# Antibody replacements at the surface of ribonuclease VapC

Target, the bacterial ribonuclease VapC: MILVDTSVWIDHLRTSSLVLTQLLEEDRVLTHPFVLGELMLSGLVNREEILDLLEALPRAVHASHEEASQVVRRWSLDDRGVGWVDTHLLAATLLSEAQLWTHDKRLKAVSADAKIAFEERSS

Starting antibody Fv: VH: QVQLVQSGAEVKKPGASVKVSCKASGYTFLIFDIHWVRQAPGQGLEWMGNIFPGNGETNYAEKFKNRVTMTRDTSISTAYMELSRLRSDDTAVYYCARDSFQGDLAYWGQGTLVTVSS VL: DIVMTQSPLSLPVTPGEPASISCRSSQNLSNNGDMSDVEWYLQKPGQSPQLLIYKISNRASGVPDRFSGSGSGTDFTLKISRVEAEDVGVYYCFQSFFDKYTFGQGTKVEIK

The two are predicted to dock like this:
Amino acid sequence: MILVDTSVWIDHLRTSSLVLTQLLEEDRVLTHPFVLGELMLSGLVNREEILDLLEALPRAVHASHEEASQVVRRWSLDDRGVGWVDTHLLAATLLSEAQLWTHDKRLKAVSADAKIAFEERSS
Amino acid sequence: QVQLVQSGAEVKKPGASVKVSCKASGYTFLIFDIHWVRQAPGQGLEWMGNIFPGNGETNYAEKFKNRVTMTRDTSISTAYMELSRLRSDDTAVYYCARDSFQGDLAYWGQGTLVTVSS
Amino acid sequence: DIVMTQSPLSLPVTPGEPASISCRSSQNLSNNGDMSDVEWYLQKPGQSPQLLIYKISNRASGVPDRFSGSGSGTDFTLKISRVEAEDVGVYYCFQSFFDKYTFGQGTKVEIK
Repeated sequence: MILVDTSVWIDHLRTSSLVLTQLLEEDRVLTHPFVLGELMLSGLVNREEILDLLEALPRAVHASHEEASQVVRRWSLDDRGVGWVDTHLLAATLLSEAQLWTHDKRLKAVSADAKIAFEERSS
Repeated sequence: QVQLVQSGAEVKKPGASVKVSCKASGYTFLIFDIHWVRQAPGQGLEWMGNIFPGNGETNYAEKFKNRVTMTRDTSISTAYMELSRLRSDDTAVYYCARDSFQGDLAYWGQGTLVTVSS
Repeated sequence: DIVMTQSPLSLPVTPGEPASISCRSSQNLSNNGDMSDVEWYLQKPGQSPQLLIYKISNRASGVPDRFSGSGSGTDFTLKISRVEAEDVGVYYCFQSFFDKYTFGQGTKVEIK
């Protein structure tokens, strides 16, 4: 299973991703309430239809505050330029035994250190 | 709340192996490191290694690197420490301990006595 | 690897009096980078160890304020401002510099 970050959804809505489309067809995509929340705050066209589609996806396991705090400590996130939403996505990915797909360079570096990074192969 | 319950005492012969279990409860197993620490009779604490259950990554003390294997089964929230080629000086109480936001060994199991004798 | 050396190894105390335990590392633990975490543990008779102090000077949850930690570089200290009968046991310093974990030898605190 792959937890797909907001950055990947935005890029897909701009320019369709064959990898994301295939993952969706294979039922391999997880969503997260914070990804939905960030998409709600974006300037997306057809937002309500997109949010309805994403709400039909299975959800990653929700991290508690204690679990997110542990992720901060375990990977020293306080000095890596990673926000609280990103911390929750990392924790949720670990709790779901999944991989995290992001186009944000800092979040990708952390997810690689935790050995949960999804690497897309466009070639 | 958080509990680490270890397997029972064992008696082994020199050259054998032992596998001690540590069953975690009261928290989500995947996101906290499990450390293994031993204490020979009348001696101090000795760190052996740890495992991150989320990905199975291990880190072993150099002294034990060639004889220890730490594993986990995430389906039953259980960590394992296996020590091979046992010697009489491996007689000790073996502890598992979990980290937290505050400290590396914040929660401890009850200990497992392993006796190695001929 | 890093050796942690405790002093004294045995500390008889009178209840109500202060006590102090020293821990010296073989390497400087104050370097920036992978931040060292010096911790203190108490093992009471017949019990598993328990965390007292983390990150040199922070008390763990439930630890009385008579316990304090300090230090930098190679020298670290645990102090008990007024020893109580329940404080008897073996005290260990512990470090995690560069993911290499080491205990001190232990200091046995007992009532005179």

The site is mostly helical. Target E67, Q70, R73 and R74 form a polar stretch, W75, L94 and L95 offer hydrophobic surface, and E97 and K115 lie in loops. The antibody meets it through its heavy chain, chiefly the three CDRs.

All structures and binding effects here are a model's best guesses, not measurements. Antibody residues are marked HC (heavy chain) or LC (light chain) and numbered sequentially along each chain; unmarked residues are the target's. Each mutant is compared with the parent sequence, the best design so far.

## HC D33→A, F52→Y and D99→E

This mutant is predicted to bind much more weakly, with no reliable placement on the target. In the parent sequence, HC D33 forms a salt bridge with R74, HC F52 rests against W75 and L94, and HC D99 engages Q70 and R73. Alanine removes a charge and glutamate displaces another, but the three replacements cannot be judged separately.

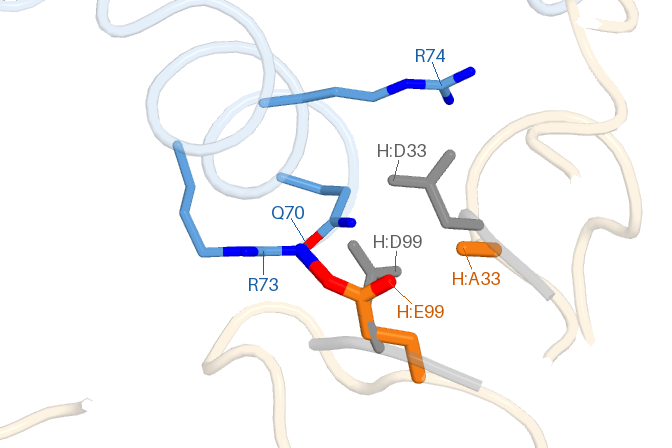
HC D99→E and D33→A beside Q70, R73 and R74, with old side chains gray, new ones orange and target residues blue. In every panel, a dashed line is a polar contact in that particular model; only those that persist from model to model count as bonds in the text.

## HC I31→V, F52→D and F101→H

Predicted binding is far weaker, and the complex is uncertain. HC I31 ordinarily lies against E67 and L94, and HC F101 against S69 and R73. Each replacement reduces hydrophobic surface, and aspartate also brings a charge toward W75 and L94, so poorer packing is a plausible cause.

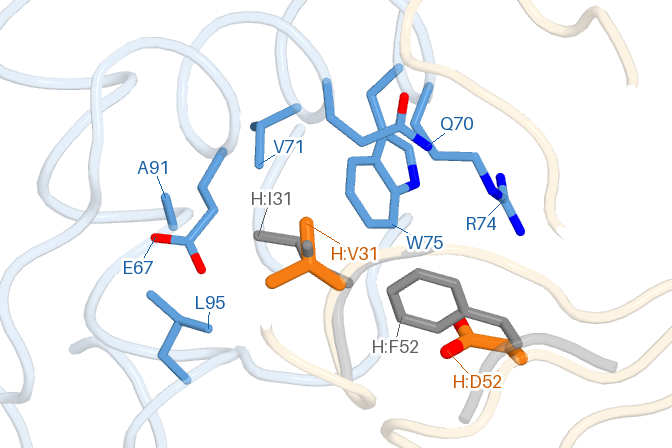
HC I31→V and F52→D, overlaid on the parent complex near E67, Q70, W75 and L95.

## LC D34→G

This mutant is predicted to bind about as tightly as the parent sequence, which is retained. Neither residue at this CDR-L1 position makes lasting contact with VapC, so the lost carboxylate presumably matters little.

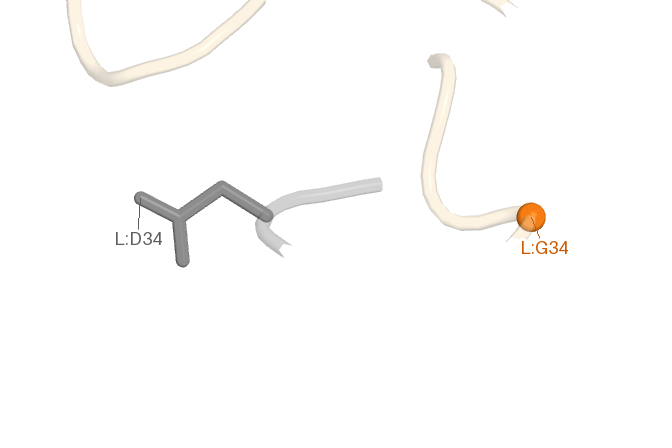
LC D34→G, with the parent antibody overlaid on the mutant complex and no target residue near enough to draw.

## HC D33→G and S100→A

Much weaker binding is predicted, without a dependable arrangement of the partners. HC S100 hydrogen-bonds to R73 through its backbone, which alanine retains, whereas glycine cannot reproduce the salt bridge of HC D33 to R74. The missing aspartate is the likelier cause, though it is not isolated.

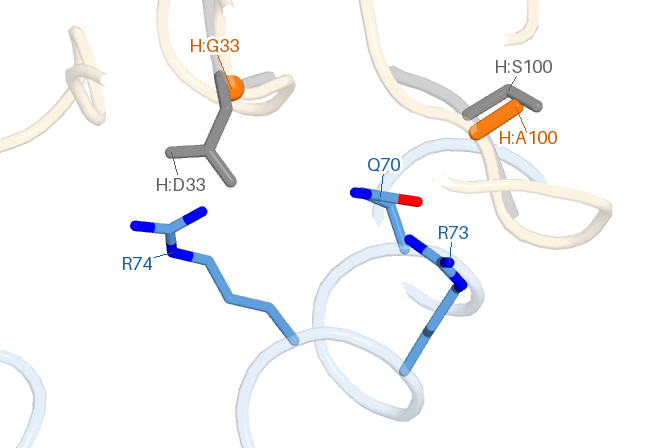
HC S100→A and D33→G near Q70, R73 and R74.

## HC F32→L

This single replacement is predicted to weaken binding greatly, leaving the antibody's position unresolved. The HC F32 ring lies against Q70. Leucine is also hydrophobic but is branched rather than flat, suggesting that shape matters for meeting the glutamine or supporting CDR-H1.

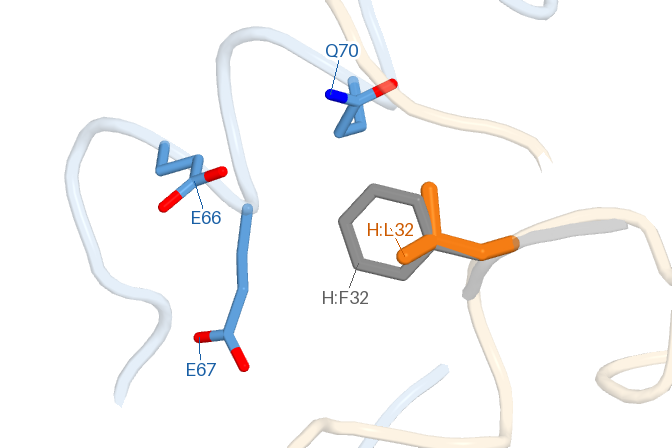
HC F32→L near E66, E67 and Q70.

## HC D33→R and F101→Y

The pair is predicted to bind far more weakly, and no convincing complex emerges. Arginine puts a positive charge where HC D33 pairs with R74, inviting repulsion. Tyrosine keeps the ring that meets S69 and R73 and adds a hydroxyl, whose own effect is unknown.

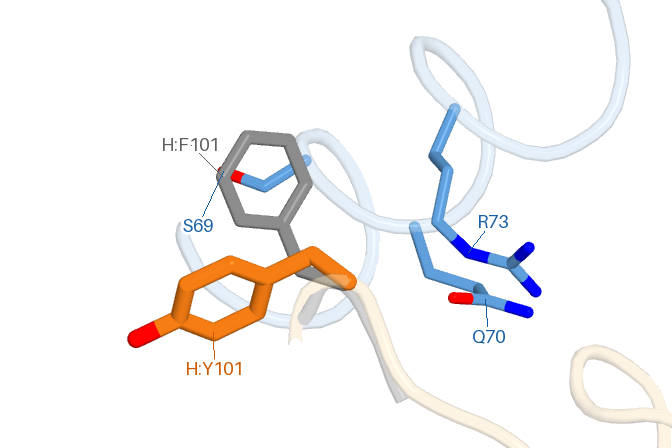
HC F101→Y, overlaid on the parent complex beside S69, Q70 and R73.

## HC F32→Y

This mutant is predicted to bind more tightly and becomes the parent sequence. Tyrosine preserves the ring contact with Q70, and its hydroxyl may suit the polar surroundings, although no new hydrogen bond appears.

Other contacts shift. HC T28 trades packing against L95 for E67, HC N55 settles against K115, and framework HC T74 against E97. HC F52 leaves L94, and HC D33 loses close packing with R74 but keeps its salt bridge. No one shift clearly explains the gain.

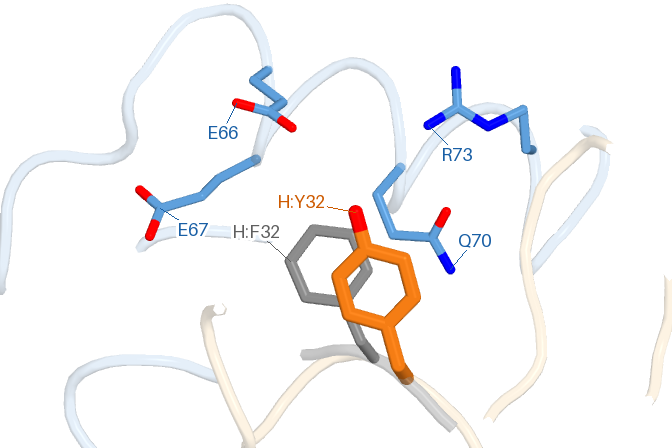
HC F32→Y among E66, E67, Q70 and R73.

## HC D33→N, HC D99→P and LC D34→S

Binding is predicted to be much weaker, with no trustworthy docking. Asparagine keeps the size of HC D33 but lacks the charge that pairs with R74. Neither HC D99 nor LC D34 steadily contacts the target in this parent sequence, though proline could distort CDR-H3.

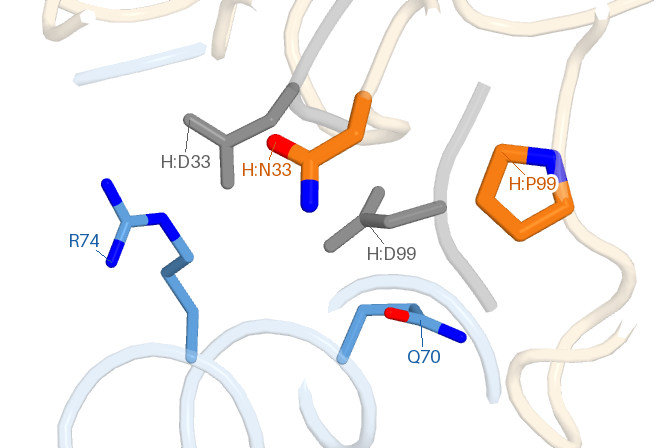
HC D33→N and D99→P near Q70 and R74.

## HC G54→A and F101→D

Tighter binding is predicted, and both replacements enter the parent sequence. HC G54 only grazes L94, whereas alanine's methyl group makes a proper hydrophobic contact. HC D101 lies against R73, as phenylalanine did; its charge may complement the arginine, although no salt bridge is modelled. Either replacement could supply the gain.

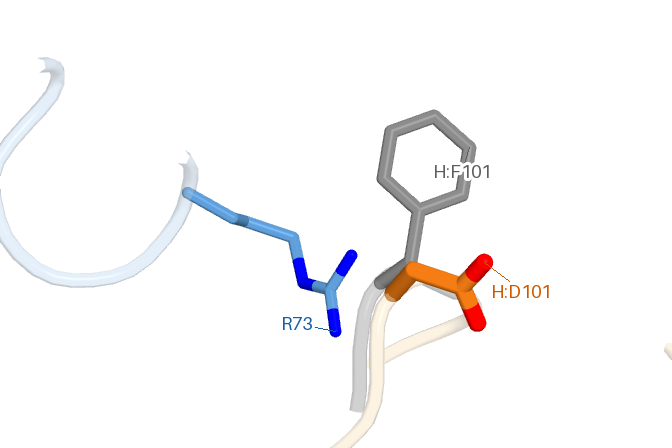
HC F101→D beside R73.

## HC I31→L, Y32→R and F52→S

This mutant is predicted to bind far more weakly, and its binding mode is unclear. Leucine reshapes a residue fitted against E67, Q70 and L94. Arginine removes the ring at Q70, and serine removes the ring now resting on R74 and W75. Any of these could undermine the fit.

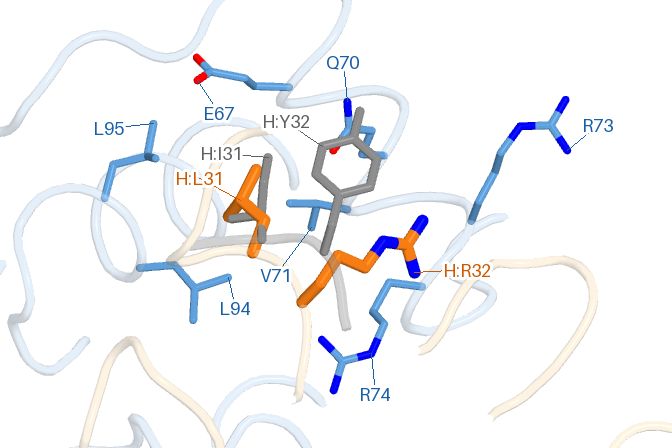
HC I31→L and Y32→R near E67, Q70, R73, R74, L94 and L95.

## HC Y32→K

Lysine is predicted to make binding much weaker, and the model cannot place the antibody with assurance. A flexible, charged chain replaces the ring against Q70. Since leucine also fares poorly here, loss of the aromatic ring is a more general explanation than charge.

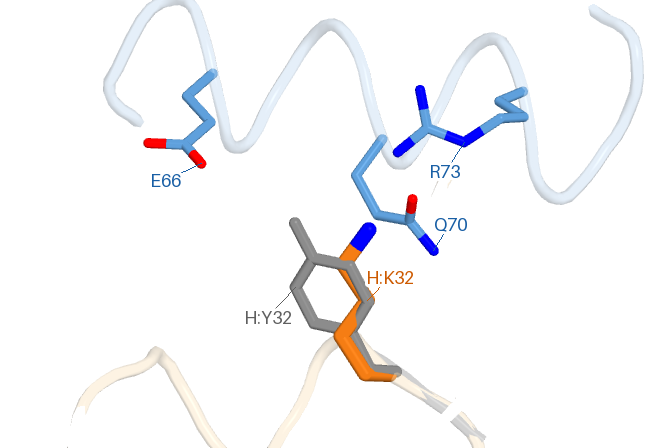
HC Y32→K, overlaid on the parent complex near E66, Q70 and R73.

## HC F52→Y and E57→Y

A large drop in binding is predicted, with the complex poorly defined. HC Y52 retains a ring that could meet R74 and W75, but HC Y57 cannot form the glutamate's salt bridge with K115. Losing that ion pair is the more likely cause.

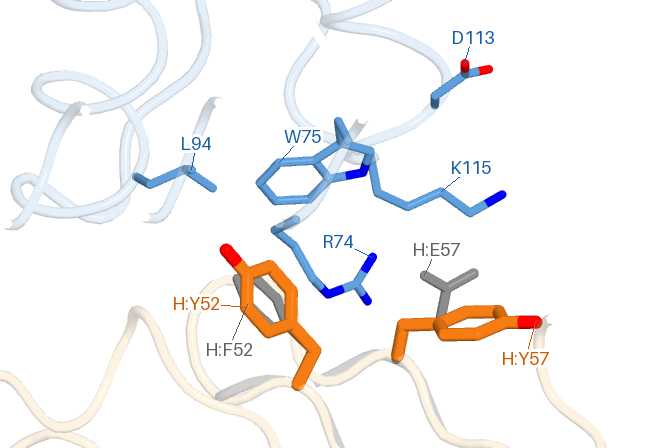
HC F52→Y and E57→Y, overlaid on the parent complex near R74, W75, L94, D113 and K115.

## HC D33→E

Glutamate is predicted to bind much more weakly than aspartate. The charge is unchanged, yet the salt bridge with R74 gives way to a glancing contact. One extra methylene apparently misplaces the carboxylate, so this position seems to need the right reach as well as the right charge.

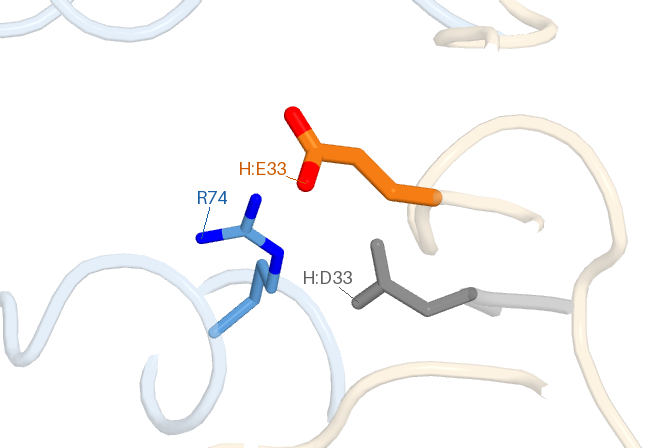
HC D33→E beside R74.

## HC T28→R, HC F52→Y and LC S30→L

This mutant is predicted to bind more tightly, and all three replacements are kept. HC T28 hydrogen-bonds to E67 and rests against it. The longer, positive arginine forms a salt bridge there, hydrogen-bonds to the H62 backbone and lies along L95. HC Y52 keeps the ring contacts with R74 and W75 and adds a hydrogen bond to W75, suggesting that the earlier mutants containing it suffer from their other replacements. LC position 30 has no stable target contact before or after.

Meanwhile, HC D99 regains its bonds to Q70 and R73, HC I31 shifts from Q70 to L95, and HC D101 stops packing against R73. The gain cannot be assigned to one replacement.

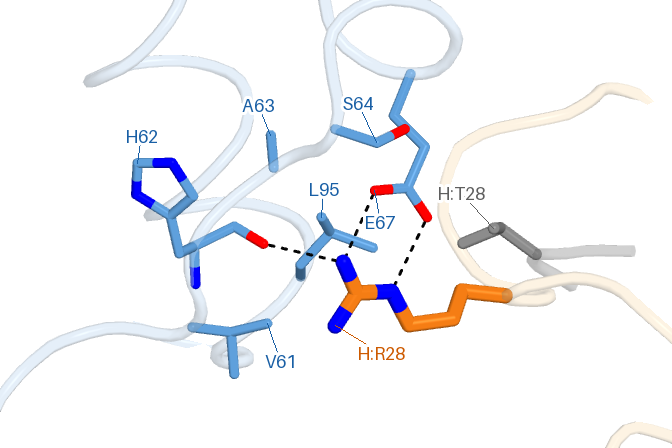
HC T28→R near H62, E67 and L95.

## The resulting design

The best design overall: VH: QVQLVQSGAEVKKPGASVKVSCKASGYRFLIYDIHWVRQAPGQGLEWMGNIYPANGETNYAEKFKNRVTMTRDTSISTAYMELSRLRSDDTAVYYCARDSDQGDLAYWGQGTLVTVSS VL: DIVMTQSPLSLPVTPGEPASISCRSSQNLLNNGDMSDVEWYLQKPGQSPQLLIYKISNRASGVPDRFSGSGSGTDFTLKISRVEAEDVGVYYCFQSFFDKYTFGQGTKVEIK

It carries HC T28→R, F32→Y, F52→Y, G54→A and F101→D, plus LC S30→L. It is predicted to bind much more tightly than the starting antibody, with a confidently modelled interface.

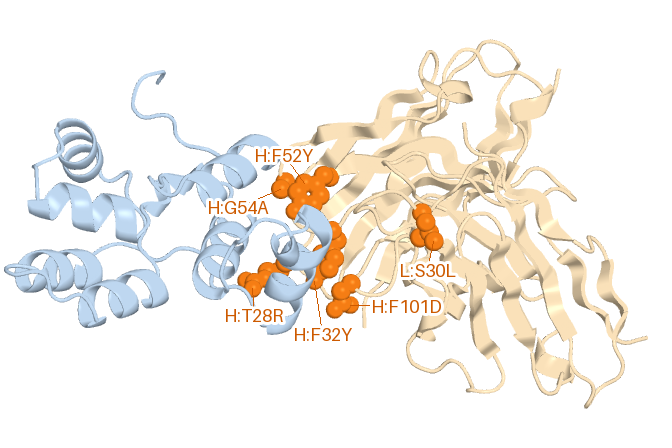
The final complex, with VapC pale blue, the antibody pale orange and the replaced side chains as orange spheres.

## What VapC asks of a binder

The predictions favor well-placed complementary charges: HC D33 at R74, HC E57 at K115, HC D99 and D104 at R73, and HC R28 at E67. They favor aromatic rings at HC 32, against Q70, and HC 52, against R74 and W75, with tyrosine at both in the best design. HC L30, I31 and A54 supply aliphatic cover for L94 and L95.

The clearest things to avoid, because single replacements support them, are a nonaromatic residue at HC 32 and a longer acid at HC 33. Evidence from combined replacements also argues against removing the charge at HC 33 or 57, or placing a small polar residue at HC 52.